The target was a DUF1871 family protein from Paenibacillus: MNNDIVQMINEWNPIEIYPLLEDEYYSEIHKIHEKSKETNSIRELAKQIHSVFAQSFKKEFDKSIEDCQSIAEKIMNITK

The starting antibody Fv, with its heavy chain (HC) and light chain (LC) each numbered sequentially, was: VH: QITLKESGPTLVKPTQTLTLTCTFSGFSLNTPGFLLSWIRQPPGKALEWLASIDYDDDKYYNPSLKSRLTVTKDTSKNQVVLTMTNMDPVDTATYYCARMKKLTPAYWGQGTLVTVSS VL: DIQMTQSPSSLSTSVGDRVTITCRASQDISDNLAWYQQKPGKAPKLLIYDAKFLRSGVASRFSGSGSGTDFTFTISSLQPEDVATYFCQQAYDPLLTFGQGTKLEIK

Predicted starting complex, target first:
Amino acid sequence: MNNDIVQMINEWNPIEIYPLLEDEYYSEIHKIHEKSKETNSIRELAKQIHSVFAQSFKKEFDKSIEDCQSIAEKIMNITK
Amino acid sequence: QITLKESGPTLVKPTQTLTLTCTFSGFSLNTPGFLLSWIRQPPGKALEWLASIDYDDDKYYNPSLKSRLTVTKDTSKNQVVLTMTNMDPVDTATYYCARMKKLTPAYWGQGTLVTVSS
Amino acid sequence: DIQMTQSPSSLSTSVGDRVTITCRASQDISDNLAWYQQKPGKAPKLLIYDAKFLRSGVASRFSGSGSGTDFTFTISSLQPEDVATYFCQQAYDPLLTFGQGTKLEIK
Repeated sequence: MNNDIVQMINEWNPIEIYPLLEDEYYSEIHKIHEKSKETNSIRELAKQIHSVFAQSFKKEFDKSIEDCQSIAEKIMNITK
Repeated sequence: QITLKESGPTLVKPTQTLTLTCTFSGFSLNTPGFLLSWIRQPPGKALEWLASIDYDDDKYYNPSLKSRLTVTKDTSKNQVVLTMTNMDPVDTATYYCARMKKLTPAYWGQGTLVTVSS
Repeated sequence: DIQMTQSPSSLSTSVGDRVTITCRASQDISDNLAWYQQKPGKAPKLLIYDAKFLRSGVASRFSGSGSGTDFTFTISSLQPEDVATYFCQQAYDPLLTFGQGTKLEIK
């Protein structure tokens, strides 16, 4: 598990879980990391981030694809 | 740190109503994404999910037991209450409350054994 | 509802041995499976979630694999403190269901 991605997603904390354990988003992070290997498009990765969190958290995930673009950019910068 | 503790009677007679309270700390059921569940385990048998209640006051019940179960919450007291009517000796079990991560009970109380006998 | 079938129901083996427990779901649940350890008189302890991810603080000798309907839980080298009952749980359908458990003992 990439610690920089873990830290970034946990700081984002899009479900607003308090307290947040380090491993709360590990499944989502793993899926997003695998998807990041499949594309160089920030927009495409943002769609994948949105899809992963919407599937996992359903109504509790209320962020837009546009909200996910900032996170996608940061992930791409880490994984280049 | 997250803690949960079940409280209520340990001995109940057949046909009586069981009321159990889960008192928790370290999180709030007002926070989006939080779900608390009641799960029981008869001695030597598999775990059985009973009911859940979320931050949005949506309630979910095991269909086989739904007519007997009510779950409520008091977020100002950090409590969730389970009521189960018409108790029978087959309902003898350890009753747990648990905080969920999605559909996975990740934090458990110690459990309380409830014996149903005449 | 989704039925979970564990195998074996009990297992007796030696310290240091590799332990394998399997769980089969009655329908495809993707990777939505958890594994628990339960010692007598204690609440279940979540070890593995989403089929293969170790919960923080869980020893690395525990691992999980599989997707779809067939899942495997492994202890790479059995330790004396691993004597317990182990359960799988599907986390796909809101009607939570658990395996019947595998009782693990040391010879």

Every structure and binding outcome described here was predicted by a model, not measured.

The first variant made the replacement HC F34I in CDR-H1, trading an aromatic ring for a smaller, branched side chain. The starting design could not be placed reliably on the target, so its residues had no known partners. Carrying HC F34I, the binder formed a predicted interaction that roughly matched the original. Its placement remained uncertain, and the starting sequence stayed as the working design.

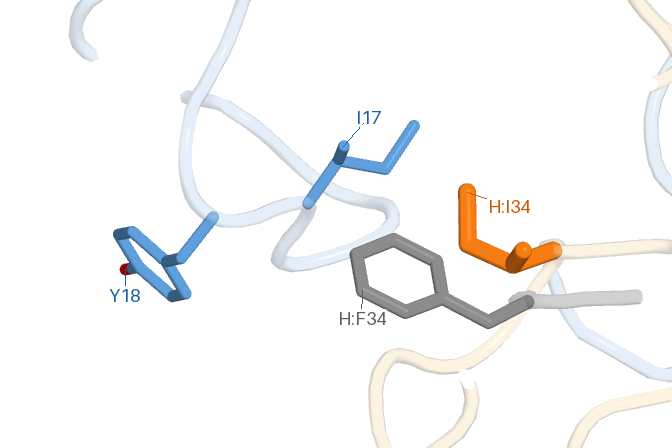
HC F34I, with the old side chain in gray, the new one in orange, and the target's I17 and Y18 in blue. Each close-up shows one of several predicted models, with close polar atoms joined by dashes; a bond that most other predictions lack is treated as absent in the text.

Next came LC D31L in CDR-L1 and LC L54F in CDR-L2, again with no known contacts. The thing to know about this pair is that it weakened the predicted interaction. No dependable binding geometry emerged to show whether the lost charge or the added bulk was responsible.

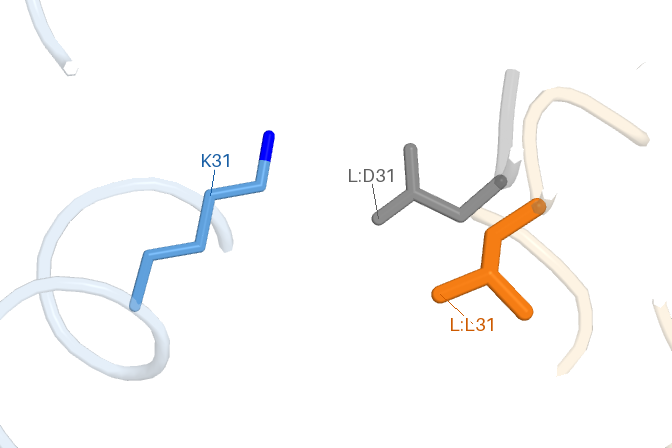
LC D31L with the target's K31.

HC K102Y exchanged a CDR-H3 lysine, its partners unknown, for tyrosine. The prediction for HC K102Y: a worse binder. The positive charge or flexibility of lysine may have been useful, but the complex was too uncertain to say.

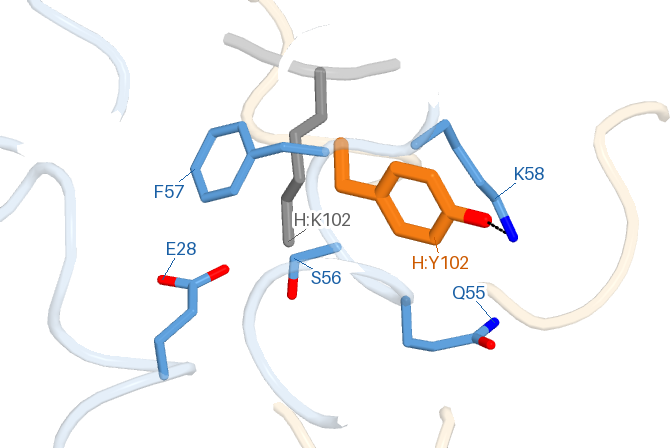
HC K102Y with the target's E28, Q55, S56, F57 and K58.

Another variant put isoleucine at that position, HC K102I, alongside HC T31Y in CDR-H1. Against the target, this form was predicted to perform worse than the working design. There were no trustworthy contacts to explain the drop, although it shared the loss of lysine with HC K102Y.

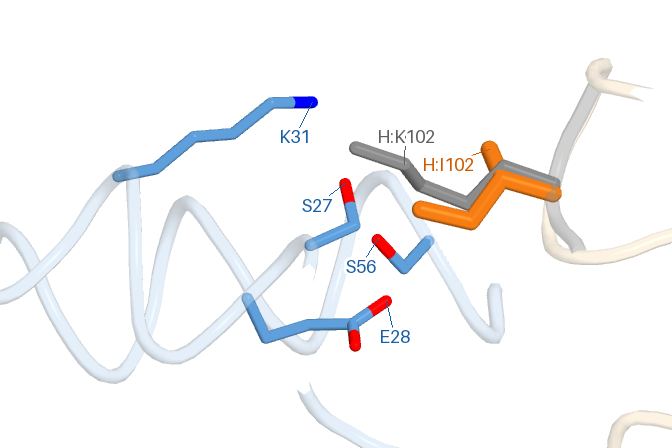
HC K102I, with the earlier binder overlaid on the new pose, and the target's S27, E28, K31 and S56.

HC F34I was then paired with LC P94V, which replaced a CDR-L3 proline whose contacts were also unknown. Carrying both, the binder was expected to engage the target about as well as the working design. It still found no clear position, and neither replacement was kept.

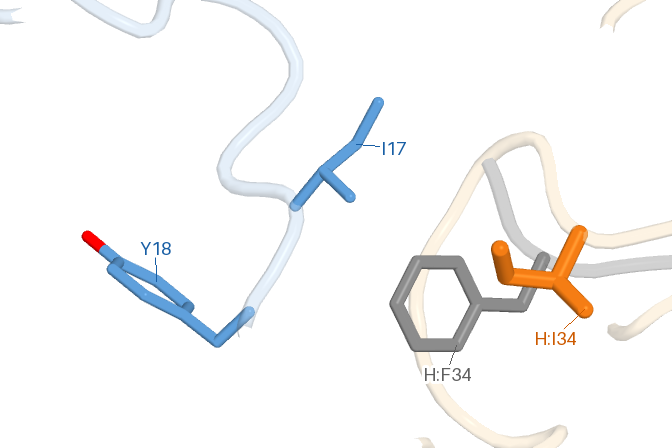
HC F34I, from the paired variant, with the target's I17 and Y18.

HC K101D reversed the charge of another CDR-H3 lysine with no established partner. The thing to know about HC K101D is that it left the predicted interaction about where it was. The aspartate sat near the target's E24, where two negative charges would be expected to repel, so it offered no obvious benefit. The working design kept its lysine.

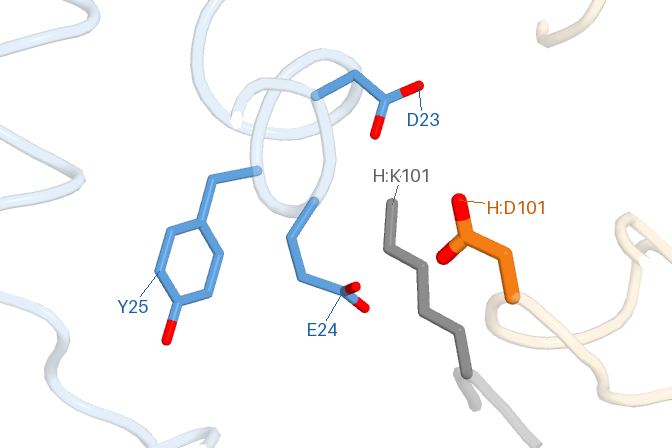
HC K101D with the target's D23, E24 and Y25.

In CDR-H2, HC D56S swapped an aspartate of unknown role for a small, neutral serine. HC D56S: essentially no change in computed binding. The serine only grazed the target's K59, and it was not carried forward.

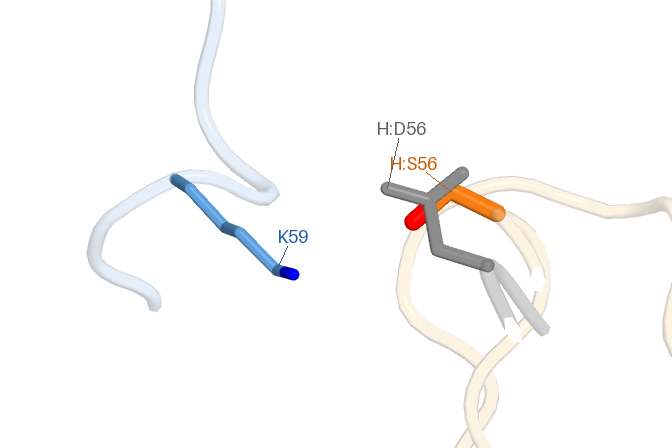
HC D56S with the target's K59.

HC N30T and HC G33A changed two CDR-H1 residues, neither with assignable contacts. Against the target, this form performed better in the prediction than the working design, and took its place.

HC A33 rested against the target's E60 and made a backbone hydrogen bond to it, while HC T30 found no consistent partner. Alanine restricts a backbone more than glycine does, so it may have steadied the loop. Threonine could also have shaped the loop without touching the target, and neither replacement was tested alone.

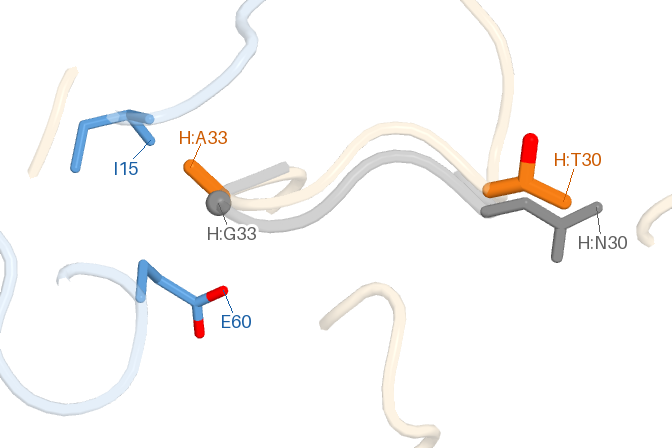
HC G33A and HC N30T with the target's I15 and E60.

On that background came HC K101L. The lysine now lay against the target's E24 and hydrogen-bonded to the backbone of its D23 and E24. Carrying HC K101L, the binder formed a stronger predicted interaction, and it became the working design.

Leucine nestled against those same two residues. Elsewhere, HC Y107 gained a hydrogen bond to the target's D23, LC Y49 met the target's Y26, and HC A33 shifted from the target's E60 to its F57. Salt bridges from HC D54 to the target's K59 and from LC D31 to the target's K31 were lost. Despite its acidic neighbors, this position may reward close packing more than charge, which would also fit the earlier indifference to aspartate.

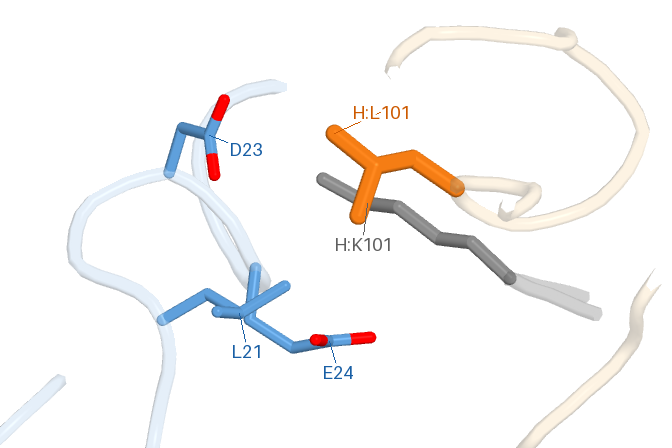
HC K101L with the target's L21, D23 and E24.

The next variant combined HC K102L with LC D50E in CDR-L2. The lysine had formed a salt bridge with the target's E28 and touched its S56, while the aspartate had hydrogen-bonded to the target's S27. The thing to know about this combination is that it greatly weakened the predicted interaction.

The binder could no longer be positioned with confidence. Leucine cannot form a salt bridge, and every variant lacking HC K102 had fared worse, suggesting that this lysine mattered. The longer glutamate may also have disturbed the light chain's fit.

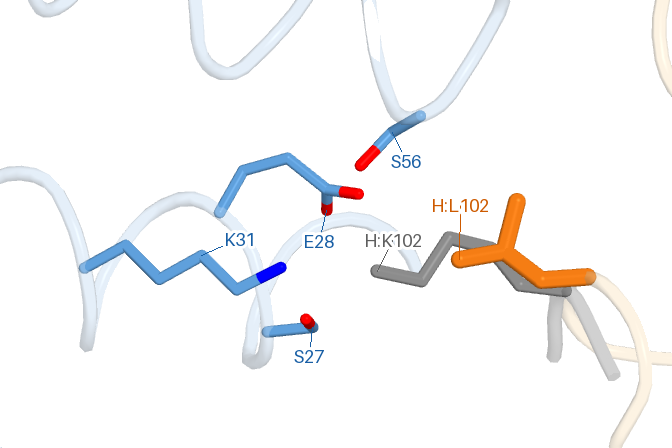
HC K102L with the target's S27, E28, K31 and S56.

HC Y107K and LC F53S replaced two aromatic residues. The CDR-H3 tyrosine had leaned on the target's L21 and D23, hydrogen-bonding to the latter, and the CDR-L2 phenylalanine had lain against the target's H30 and E34. HC Y107K with LC F53S: a far worse predicted binder. No reliable complex remained. Neither lysine nor serine offers the broad face of a ring, so lost packing was a plausible cause, though the two effects could not be separated.

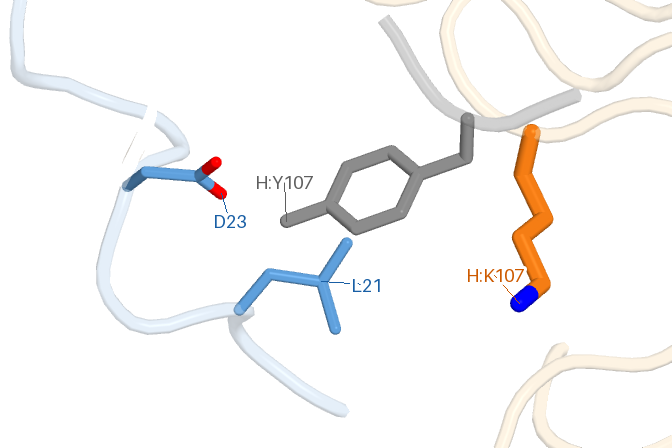
HC Y107K with the target's L21 and D23.

HC F34I was tried again, this time with LC N32K in CDR-L1. Neither old residue had a consistent contact with the target. Against the target, this form was predicted to perform far better than the working design, and both replacements were kept.

HC I34 packed against the target's I17, a natural hydrophobic pairing, while LC K32 sat near the like charge of the target's K31. HC T31 reached the target's Y18, and LC D31 and LC D50 both gained salt bridges to the target's K31. HC D56 was no longer close to the target's similarly charged E60, although HC L101 lost touch with the target's D23, and HC K102 with its S56. Isoleucine looked the likelier contributor. Since it had done little before, any benefit presumably depended on its company, perhaps the replacements already made in CDR-H1 and CDR-H3.

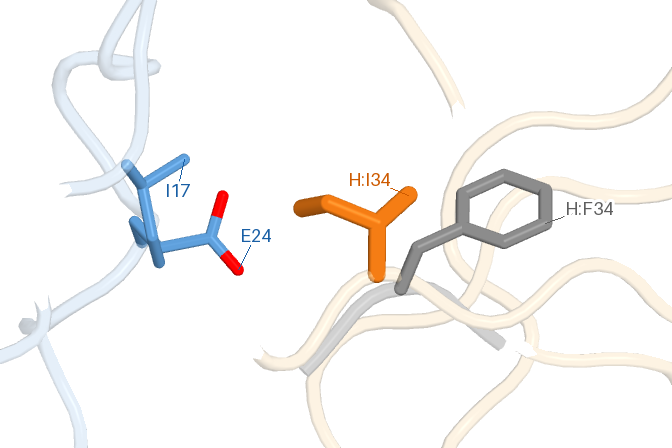
HC F34I with the target's I17 and E24.

HC F27I and HC I34W then altered CDR-H1 together. The phenylalanine had only brushed the target's P19, whereas the isoleucine had sat against its I17. Carrying this pair, the binder formed a far weaker predicted interaction than the working design, and its placement became uncertain. Tryptophan may have been too bulky for a spot that suited isoleucine, or HC F27 may have been supporting the loop from within.

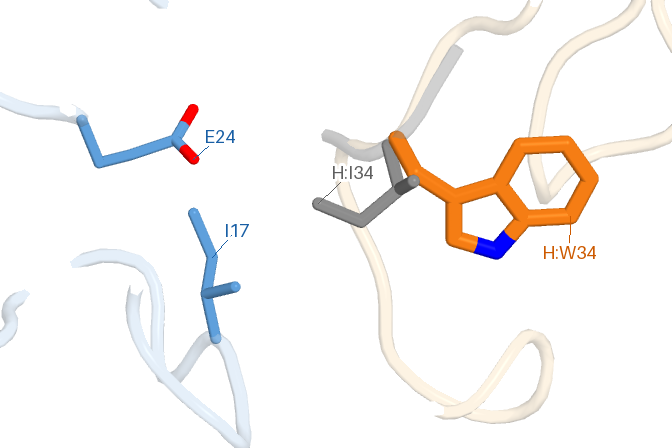
HC I34W with the target's I17 and E24.

LC K32N restored the original asparagine, removing the lysine that lay near the target's K31. The thing to know about LC K32N is that it left predicted binding much the same, so the working design retained lysine.

The asparagine made no lasting contact, while HC K102 regained the target's S56 and lost a hydrogen bond to the backbone of the target's E24. Because the earlier large gain survived without LC K32, this variant pointed to HC F34I as its source.

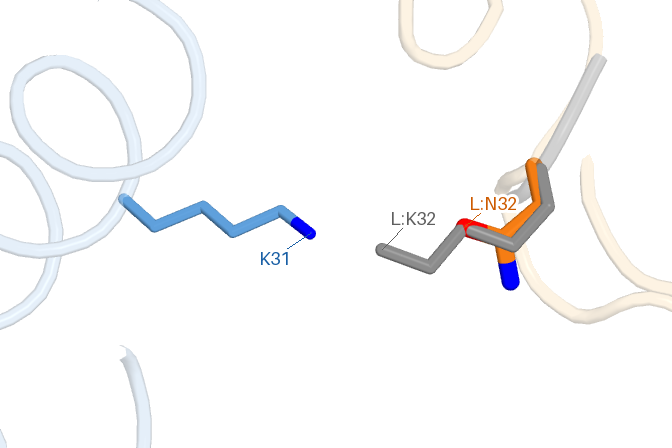
LC K32N with the target's K31.

LC F53T put a small, polar threonine in place of the ring that rested on the target's H30 and E34. Against the target, the LC F53T form was computed to perform far worse than the working design.

Threonine touched the target's Y26 instead, and the surrounding contacts shifted. LC Y49 left that tyrosine and hydrogen-bonded to the backbone of the target's D23, while LC S56 met the target's Y26 and LC D50 packed against its S27. Farther away, HC I34 lost its packing with the target's I17, as did HC Y107 with the target's D23. The ring probably helped hold the whole Fv in position, consistent with the drop in the variant containing LC F53S.

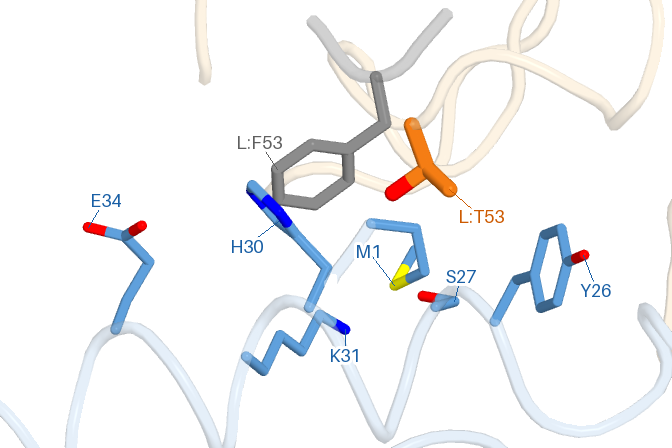
LC F53T with the target's M1, Y26, S27, H30, K31 and E34.

The best design overall carried HC N30T, HC G33A, HC F34I, HC K101L and LC N32K. It had a confidently modelled interface and was predicted to bind far better than the start.

Its sequence was: VH: QITLKESGPTLVKPTQTLTLTCTFSGFSLTTPAILLSWIRQPPGKALEWLASIDYDDDKYYNPSLKSRLTVTKDTSKNQVVLTMTNMDPVDTATYYCARMLKLTPAYWGQGTLVTVSS VL: DIQMTQSPSSLSTSVGDRVTITCRASQDISDKLAWYQQKPGKAPKLLIYDAKFLRSGVASRFSGSGSGTDFTFTISSLQPEDVATYFCQQAYDPLLTFGQGTKLEIK

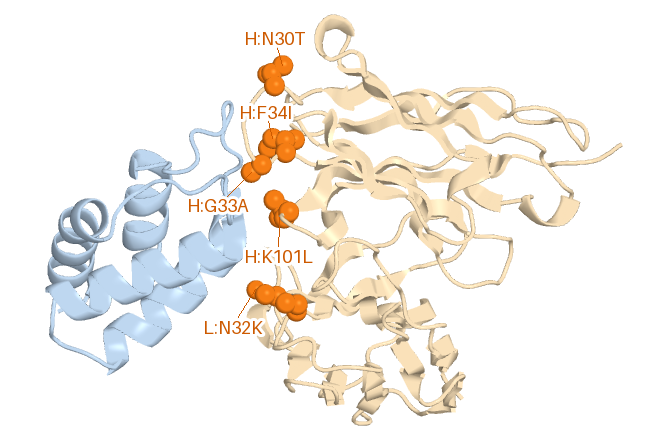
The whole final complex, with the target in pale blue, the binder in pale orange, and side chains that differ from the start as orange spheres.

For this target, the predictions favored nonpolar, nonaromatic side chains at key heavy-chain positions: isoleucine at HC 34 against the target's I17, and leucine at HC 101 against its E24. The isoleucine helped only after other replacements were in place. Alanine at HC 33, which arrived together with threonine at HC 30, packed against the target's F57. Rings were favored at LC 53, against the target's H30 and E34, and possibly at HC 107, against its L21 and D23. The framework residue LC Y49 added another along the target's Y26, S27 and H30.

Around that packing, the favored design matched charges. HC R99 and HC K102 paired with the target's E24 and E28, and LC K52 and LC R55 with its E34 and D23. HC D56 and HC D58 met the target's K59, beside a hydrogen bond from HC Y55 to the target's E60, while LC D31 and LC D50 met its K31.

The predictions argued most clearly against a small polar residue at LC 53 or an uncharged, hydrophobic one at HC 102. Tryptophan at HC 34, lysine at HC 107, leucine at LC 31 and glutamate at LC 50 also warranted caution, though each was tried only alongside another replacement.